# Side-chain replacements in an antibody Fv against ThiS

The target was the sulfur carrier protein ThiS from Bacteroidales.

Target sequence: MKIKLNDQYHEVEDGTSLASFVESIGLKPNGIAVAINFEVVPKDKWAETFLSDRLELMLIHAVSGG

Starting Fv, numbered sequentially along each chain: VH: QVQLQESGPGLVKPSETLSLTCTVSGGSISNSNFLWGWIRQPPGKGLEWIGSIFYSGRSLYNPSLKSRVTISVDTSKNQFSLKMNSMTAADTAVYYCARQVLIVFDSDPDFLTALIDYWGQGTLVTVSS VL: QSALTQPPSVSGAPGQRVAISCTGSSANIGEGYIVHWYQQLPRTAPKLLIYGNNRRPSGVPDRFSGSQSGTSASLVITGLQPEDEADYFCQSWLKSRKISVFGTGTKVTVL

Folding the sequences together gives this model.
């Protein structure tokens, strides 16, 4: 299946989780959040969030409070 | 450095459609971190957000204006546009295009926000017969 | 339509401290919301001044500071200078409705 990110398609196996996808493309989870249709997926839910064909992901800048 | 430039007519007749285009230079419109927005300011008054668009075509609108506003994007030209139908004298304003940045604070989904980090220079649109 | 409430104007002499409040006015704006601030010099476009309640972009002097508590935010200018005479707007993004909301604006006058 193909996942859309930043106007590019990434090929992954069917049933891939968001956690596996982020790891497979080499994204460091520090400093990012991921959203689907403007709804942020919390990092502790990435492993149980399963992707579908042609799903569009939004990368959002994550800022630490301090 | 990213720059945004509004273009379009400065005068619109009552009941007609305003059409504005924003040209983005020094950066790509195709980025998942940004929304591309339109804001207006009537002379001597405050700022009103009209709407914003994601590069994929997904758009968000001010509910009070949604019925007569369409925002569109042309990624091949690095441009986005505003159409506003049924213009009246109350729509006379400076119209700004803008880049909005989506940010999450403390990795908490409840702290998702959008700010504007770049503004166009603005273009005055006068609605007059 | 929603707006964040700001005082219409504040004034101070050079070197003084002024503060501008920004308050949520509807059930659509909950406690702990994040506020951004913009400076609009006369006859110019607005410019980002403070984001995320209290963060300064590069190039913004440290005499500008922001804070948030409850449903209210504040912009403080210390060491007020003539070039600070401008309009100041707060802005928030309402996550549940996915909309941007500006404050009513505050004119700062330097005496």
């Amino acid at each position: 299946m193909k996942i859309k990110l930043n106007d590019q398609y990434h090929e992954v196996e069917d049933g891939t989780s968001l956690a596996s996808f982020v790891e497979s493309i080499g994204l460091k989870p520090n400093g990012i959040a991921v959203a689907i249709n403007f709804e942020v997926v919390p990092k502790d839910k990435w492993a149980e969030t399963f992707l579908s064909d042609r799903l569009e992901l939004m990368l959002i800048h994550a800022v630490s409070g301090g | 450095q990213v720059q945004l430039q509004e273009s379009g007519p400065g005068l619109v007749k009552p009941s007609e459609t305003l059409s504005l285009t924003c040209t983005v230079s020094g950066g790509s419109i195709s980025n998942s971190n940004f929304l591309w927005g339109w804001i207006r300011q009537p002379p001597g008054k405050g700022l009103e957000w009209i709407g914003s668009i994601f590069y994929s075509g997904r758009s968000l609108y001010n509910p009070s204006l949604k019925s007569r506003v369409t925002i569109s994007v042309d990624t091949s030209k690095n441009q986005f546009s505003l159409k506003m139908n049924s213009m009246t004298a109350a729509d006379t304003a400076v119209y700004y295009c803008a880049r909005q940045v989506l940010i999450v604070f403390d990795s908490d989904p409840d702290f998702l926000t959008a700010l504007i980090d770049y503004w166009g220079q603005g273009t005055l649109v006068t609605v007059s017969s | 339509q929603s707006a964040l409430t700001q005082p219409p104007s504040v004034s101070g002499a050079p070197g003084q401290r002024v503060a501008i409040s920004c308050t949520g006015s509807s059930a659509n704006i909950g406690e702990g919301y994040i506020v951004h601030w913009y400076q609009q010099l006369p006859r110019t476009a607005p410019k980002l001044l403070i984001y995320g309640n209290n963060r300064r972009p590069s190039g913004v002097p440290d005499r500008f500071s922001g804070s948030q508590s409850g449903t209210s935010a504040s912009l403080v200018i210390t060491g007020l200078q003539p070039e600070d005479e401008a309009d100041y707007f707060c802005q928030s993004w309402l996550k549940s409705r996915k909309i941007s909301v500006f404050g009513t604006g505050t004119k700062v006058t330097v005496l």

All structures and binding outcomes here were computed predictions, and none was measured experimentally.

## VH I103E

With I103E in CDR-H3, the Fv was predicted to bind better. Glutamate lay against target V63 just as isoleucine had, and VL K98 lost its contact with target F38, so the contacts did not explain the gain. Possibly this position was exposed enough to suit a polar side chain. The mutant became the working design.

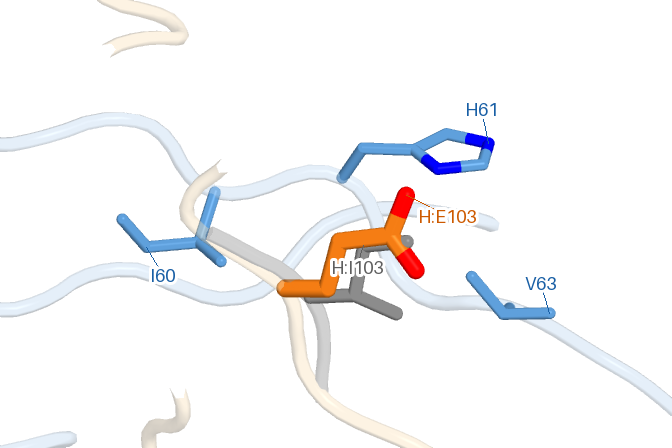
VH I103E, with the old side chain in gray, the new one in orange, and target I60, H61 and V63 in blue. Each close-up shows one of several predicted models, with close polar atoms joined by dashes; a bond that most other predictions lack is treated as absent in the text.

## VH N33L

Predicted affinity decreased sharply with N33L in CDR-H1, and it was dropped. Both side chains only grazed target L59. Elsewhere, VH R58 lost a salt bridge to target E56, and CDR-H3 lost contacts with target P42 and S64, suggesting an indirect effect on how the loops sat.

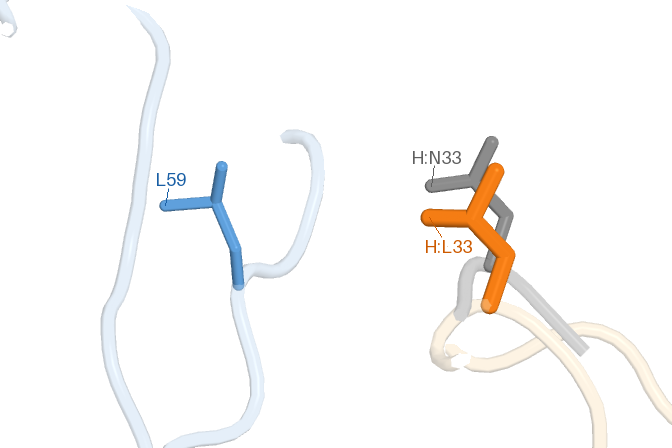
VH N33L beside target L59.

## VH F105I

The CDR-H3 replacement F105I left predicted affinity about the same. The ring had rested on target V63, whereas isoleucine found no lasting partner. CDR-H2 gained packing against target N6 while losing hydrogen bonds to target D7 and E56. The ring appeared dispensable here, but with nothing gained, VH F105 stayed.

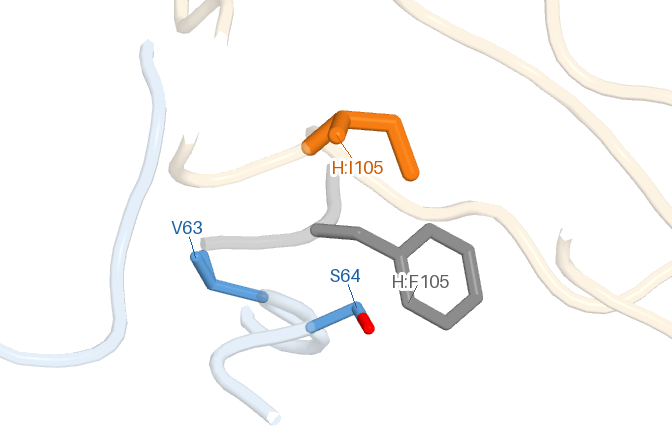
VH F105I with target V63 and S64.

## VH S56T

S56T, in CDR-H2, was expected neither to help nor to hurt. Serine's hydrogen bond to target E56 gave way to threonine's packing against target N6 and D7, plausibly an even trade. The working design was unchanged.

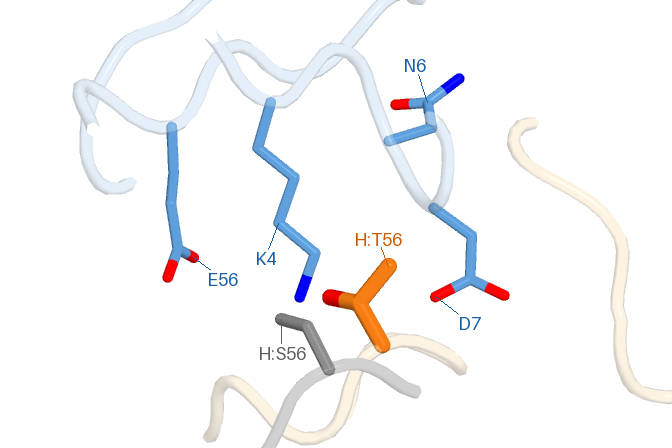
VH S56T among target K4, N6, D7 and E56.

## VH S56T, D106E and D110P

Combining S56T with D106E and D110P in CDR-H3 increased predicted affinity. VH T56 again met target N6 and D7. VH E106, one methylene longer than aspartate, reached a salt bridge with target K43, and its backbone pairing moved from target V63 to S64. VH P110 covered target V40 as well as P42, where aspartate had touched only P42.

Since S56T alone had been neutral, the CDR-H3 pair probably mattered more, although this mutant could not separate their effects. All three replacements entered the working design.

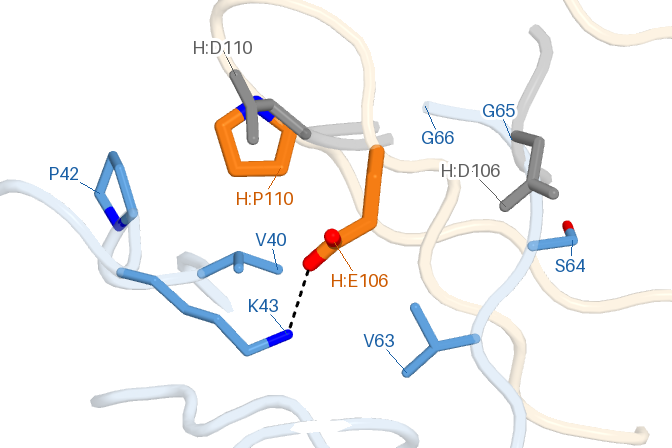
VH D106E and D110P near target V40, P42, K43, V63 and S64, with the old binder laid onto the new pose.

## VH S59A

Predicted affinity hardly moved with S59A in CDR-H2. Serine and alanine each only brushed target F38, so the hydroxyl seemed to contribute little. The replacement was not kept.

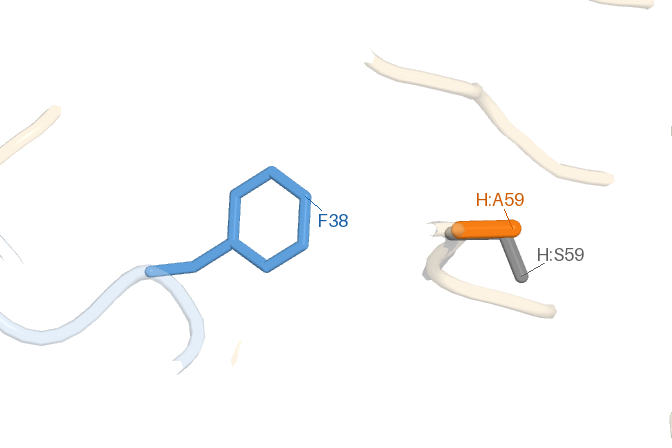
VH S59A beside target F38.

## VH R58Y

The CDR-H2 mutant R58Y was predicted to bind worse. Tyrosine kept the contact with target F38 and added packing against target E56 and M58, but gave up arginine's salt bridge to E56. Broader contact apparently could not replace the charge pair, and VH R58 stayed.

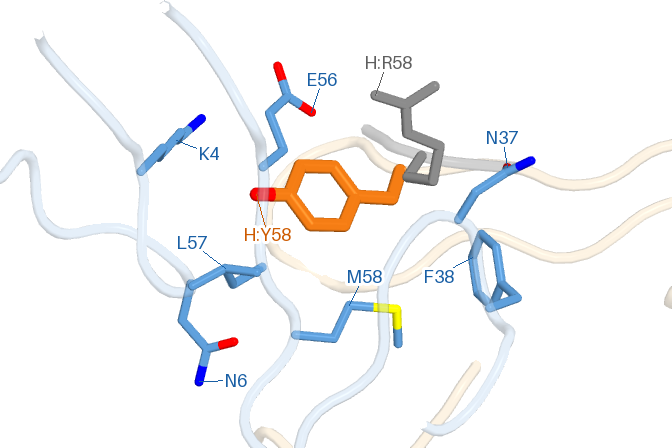
VH R58Y with target residues including F38, E56 and M58.

## VH F54W, R58H and E103L

Together, F54W and R58H in CDR-H2 and E103L in CDR-H3 made little difference to predicted affinity. VH W54 kept target M58 but lost N6. VH H58 left target F38 and exchanged the salt bridge to target E56 for a hydrogen bond, a polar link that tyrosine had lacked. VH L103 touched target H61, where glutamate had by then been resting on A62. Gains and losses may have cancelled, and none of the three was kept.

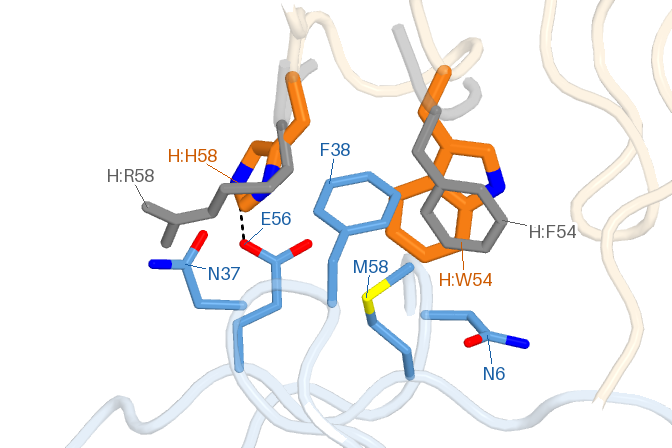
VH F54W and R58H near target N6, F38, E56 and M58.

## VH V101L

With V101L in CDR-H3, the Fv was predicted to bind about as well as before. Neither residue steadily touched the target, although VL K98 slipped off target F38. Valine was retained.

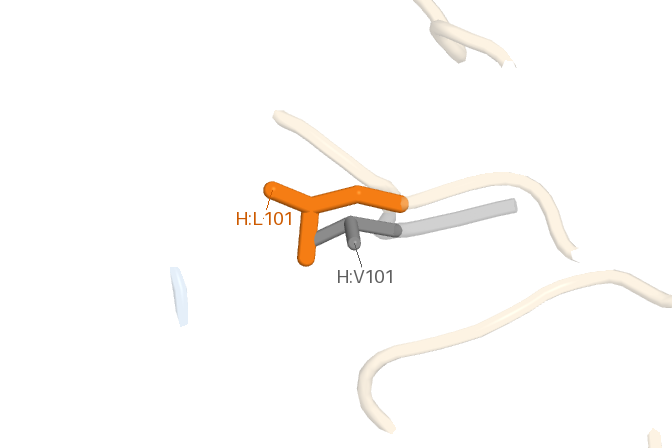
VH V101L, with no target residue near enough to draw.

## VH T56S, VH E106D and VL V35M

Reverting VH T56 to serine and VH E106 to aspartate, alongside V35M in CDR-L1, was expected to hurt greatly. VH S56 touched target D7 but no longer N6. VH D106 kept the backbone bond to target S64 but lost the salt bridge to K43 and the packing against V63. VL position 35 made no lasting target contact in either form.

The shorter acid was a likely cause, given that serine and threonine had been interchangeable earlier, but an indirect effect of methionine remained possible. The mutant was discarded.

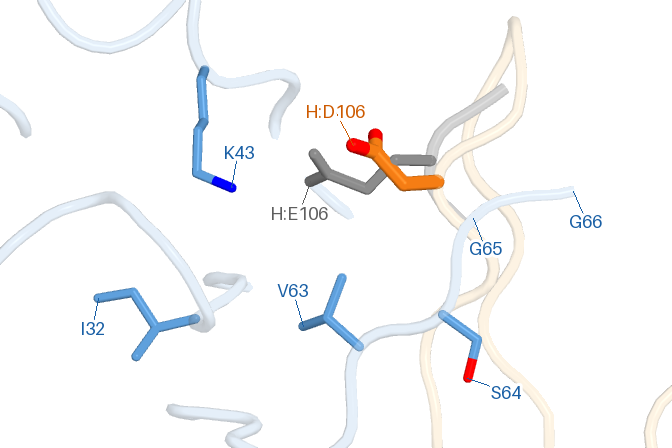
VH E106D with target residues including K43, V63 and S64.

## VH S32W

Predicted affinity decreased with S32W in CDR-H1. Serine had skimmed target N6, L59 and H61, while tryptophan pressed against L59, I60 and H61. Meanwhile, the backbone pairing of VH V104 shifted from target A62 and S64 to H61 and V63. The bulky ring may have displaced CDR-H3, though a similar shift had accompanied the neutral F54W, R58H and E103L mutant. Serine stayed.

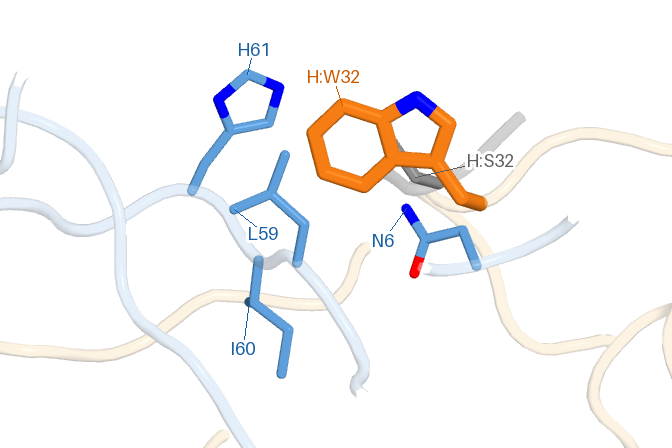
VH S32W with target N6, L59, I60 and H61.

## VH P110E

P110E in CDR-H3 was expected to hurt and was not kept. Glutamate still met target P42 but lost V40. VH V104 also came away from target V40 and I60, and the salt bridge from VH E106 to target K43 disappeared. Proline probably supplied both a nonpolar surface and a backbone constraint that positioned its neighbors, which neither acid tried here could offer.

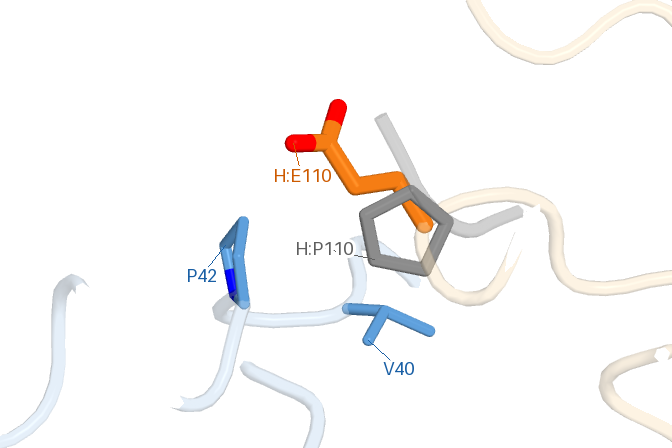
VH P110E beside target V40 and P42.

## VH Y55D, VH F105I and VL K98A

The mutant carrying Y55D in CDR-H2, F105I in CDR-H3 and K98A in CDR-L3 was predicted to bind far worse. VH D55 lost tyrosine's hydrogen bond and packing with target D7, whose like charge may have repelled it. VH I105 lost the ring's contacts with target S64 and G65. VL A98 still touched target F38 but could not form lysine's salt bridge to E39. The decrease could not be assigned to any one replacement, and all were dropped.

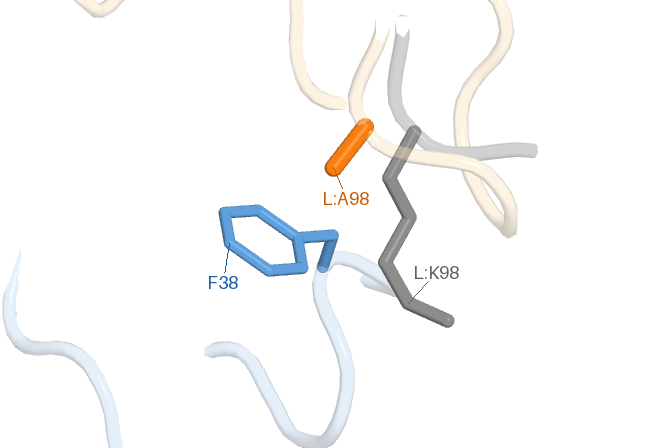
VL K98A near target F38, with the old binder laid onto the new pose.

## VH L102N

L102N in CDR-H3 decreased predicted affinity. Leucine had only lightly touched target M58, I60 and A62, whereas asparagine settled against I60. VH V104 shifted its backbone pairing, and VH E106 lost its backbone bond to target S64. An amide may have been costly to bury against this nonpolar patch, despite the closer contact. Leucine was retained.

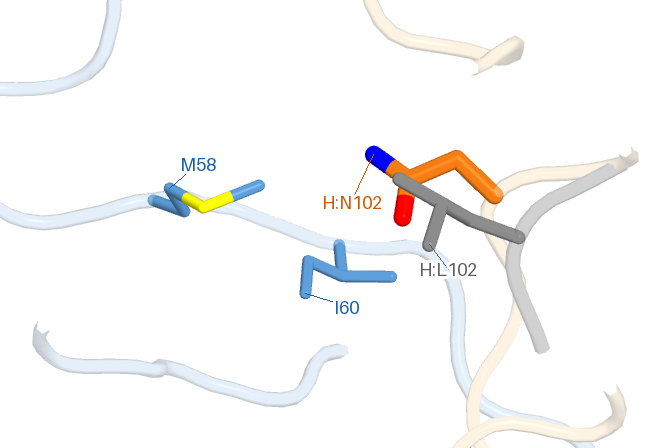
VH L102N beside target M58 and I60.

## VH F54E

With F54E in CDR-H2, the Fv was predicted to bind worse. Phenylalanine had lain against target N6 and M58, while glutamate scarcely reached M58. Because tryptophan had been tolerated in combination, the methionine seemed to favor an aromatic partner over a charged one. VH F54 stayed.

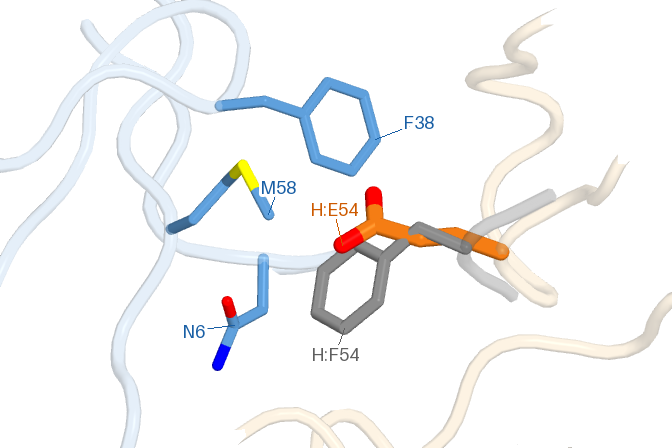
VH F54E with target N6, F38 and M58.

## VH T56K

A large decrease in predicted affinity followed T56K in CDR-H2. Threonine had fitted against target N6 and D7. Lysine formed a salt bridge with D7 but brought its positive charge close to target K4, and VH F54 lost target N6 and M58. Repulsion and extra length probably outweighed the new charge pair, and the mutant was set aside.

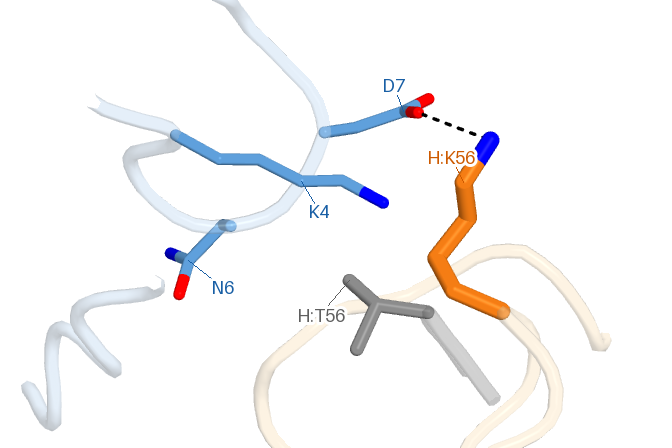
VH T56K among target K4, N6 and D7.

## VH Y55Q, R58Y and E106Q

Y55Q and R58Y in CDR-H2, combined with E106Q in CDR-H3, were expected to hurt severely. VH Q55 lost target D7, and VH Y58 kept target F38 without the salt bridge to E56. VH Q106 preserved the backbone bond to target S64 but, being neutral, lost the salt bridge to K43. R58Y alone had cost less, suggesting that one or both glutamines added to the loss. None was carried forward.

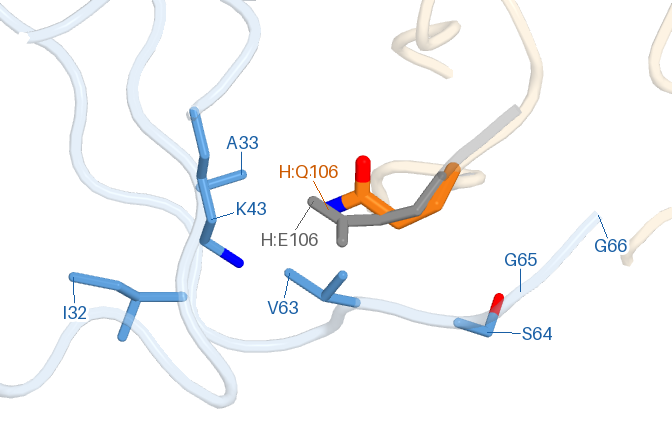
VH E106Q with target residues including K43, V63, S64 and G65.

## The final design

The best design carried VH S56T, I103E, D106E and D110P. It was predicted to bind far better than the starting Fv, with moderate confidence in the modelled interface.

Final sequence: VH: QVQLQESGPGLVKPSETLSLTCTVSGGSISNSNFLWGWIRQPPGKGLEWIGSIFYTGRSLYNPSLKSRVTISVDTSKNQFSLKMNSMTAADTAVYYCARQVLEVFESDPPFLTALIDYWGQGTLVTVSS VL: QSALTQPPSVSGAPGQRVAISCTGSSANIGEGYIVHWYQQLPRTAPKLLIYGNNRRPSGVPDRFSGSQSGTSASLVITGLQPEDEADYFCQSWLKSRKISVFGTGTKVTVL

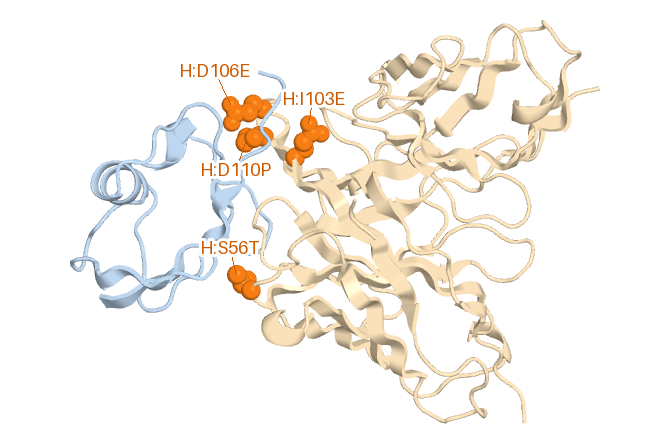
The final complex, with the target in pale blue, the binder in pale orange, and side chains that differ from the start as orange spheres.

## What ThiS wanted from a binder

The predictions favored a CDR-H3 that paired its backbone with the target's C-terminal tail, while VH V104 and P110 covered the nonpolar surface of target A33, V40, P42 and I60. They preferred leucine to asparagine at VH 102, and glutamate to isoleucine at VH 103. At VH 106 they appeared to favor an acid long enough to reach target K43, although that position was never changed alone.

In CDR-H2, they favored an aromatic ring at VH 54 against target M58, tyrosine at VH 55 against target D7 (on evidence from combined replacements only), a small hydroxyl residue at VH 56, and a polar partner for target E56, such as arginine, at VH 58. VH L35, R58 and L60 surrounded target F38 together with VL K98, which also paired with target E39.

The predictions disfavored tryptophan at VH 32, leucine at VH 33, lysine near target K4, acidic residues in place of VH F54 or P110, and the loss of existing salt bridges. Added contact alone was no reliable sign of higher predicted affinity.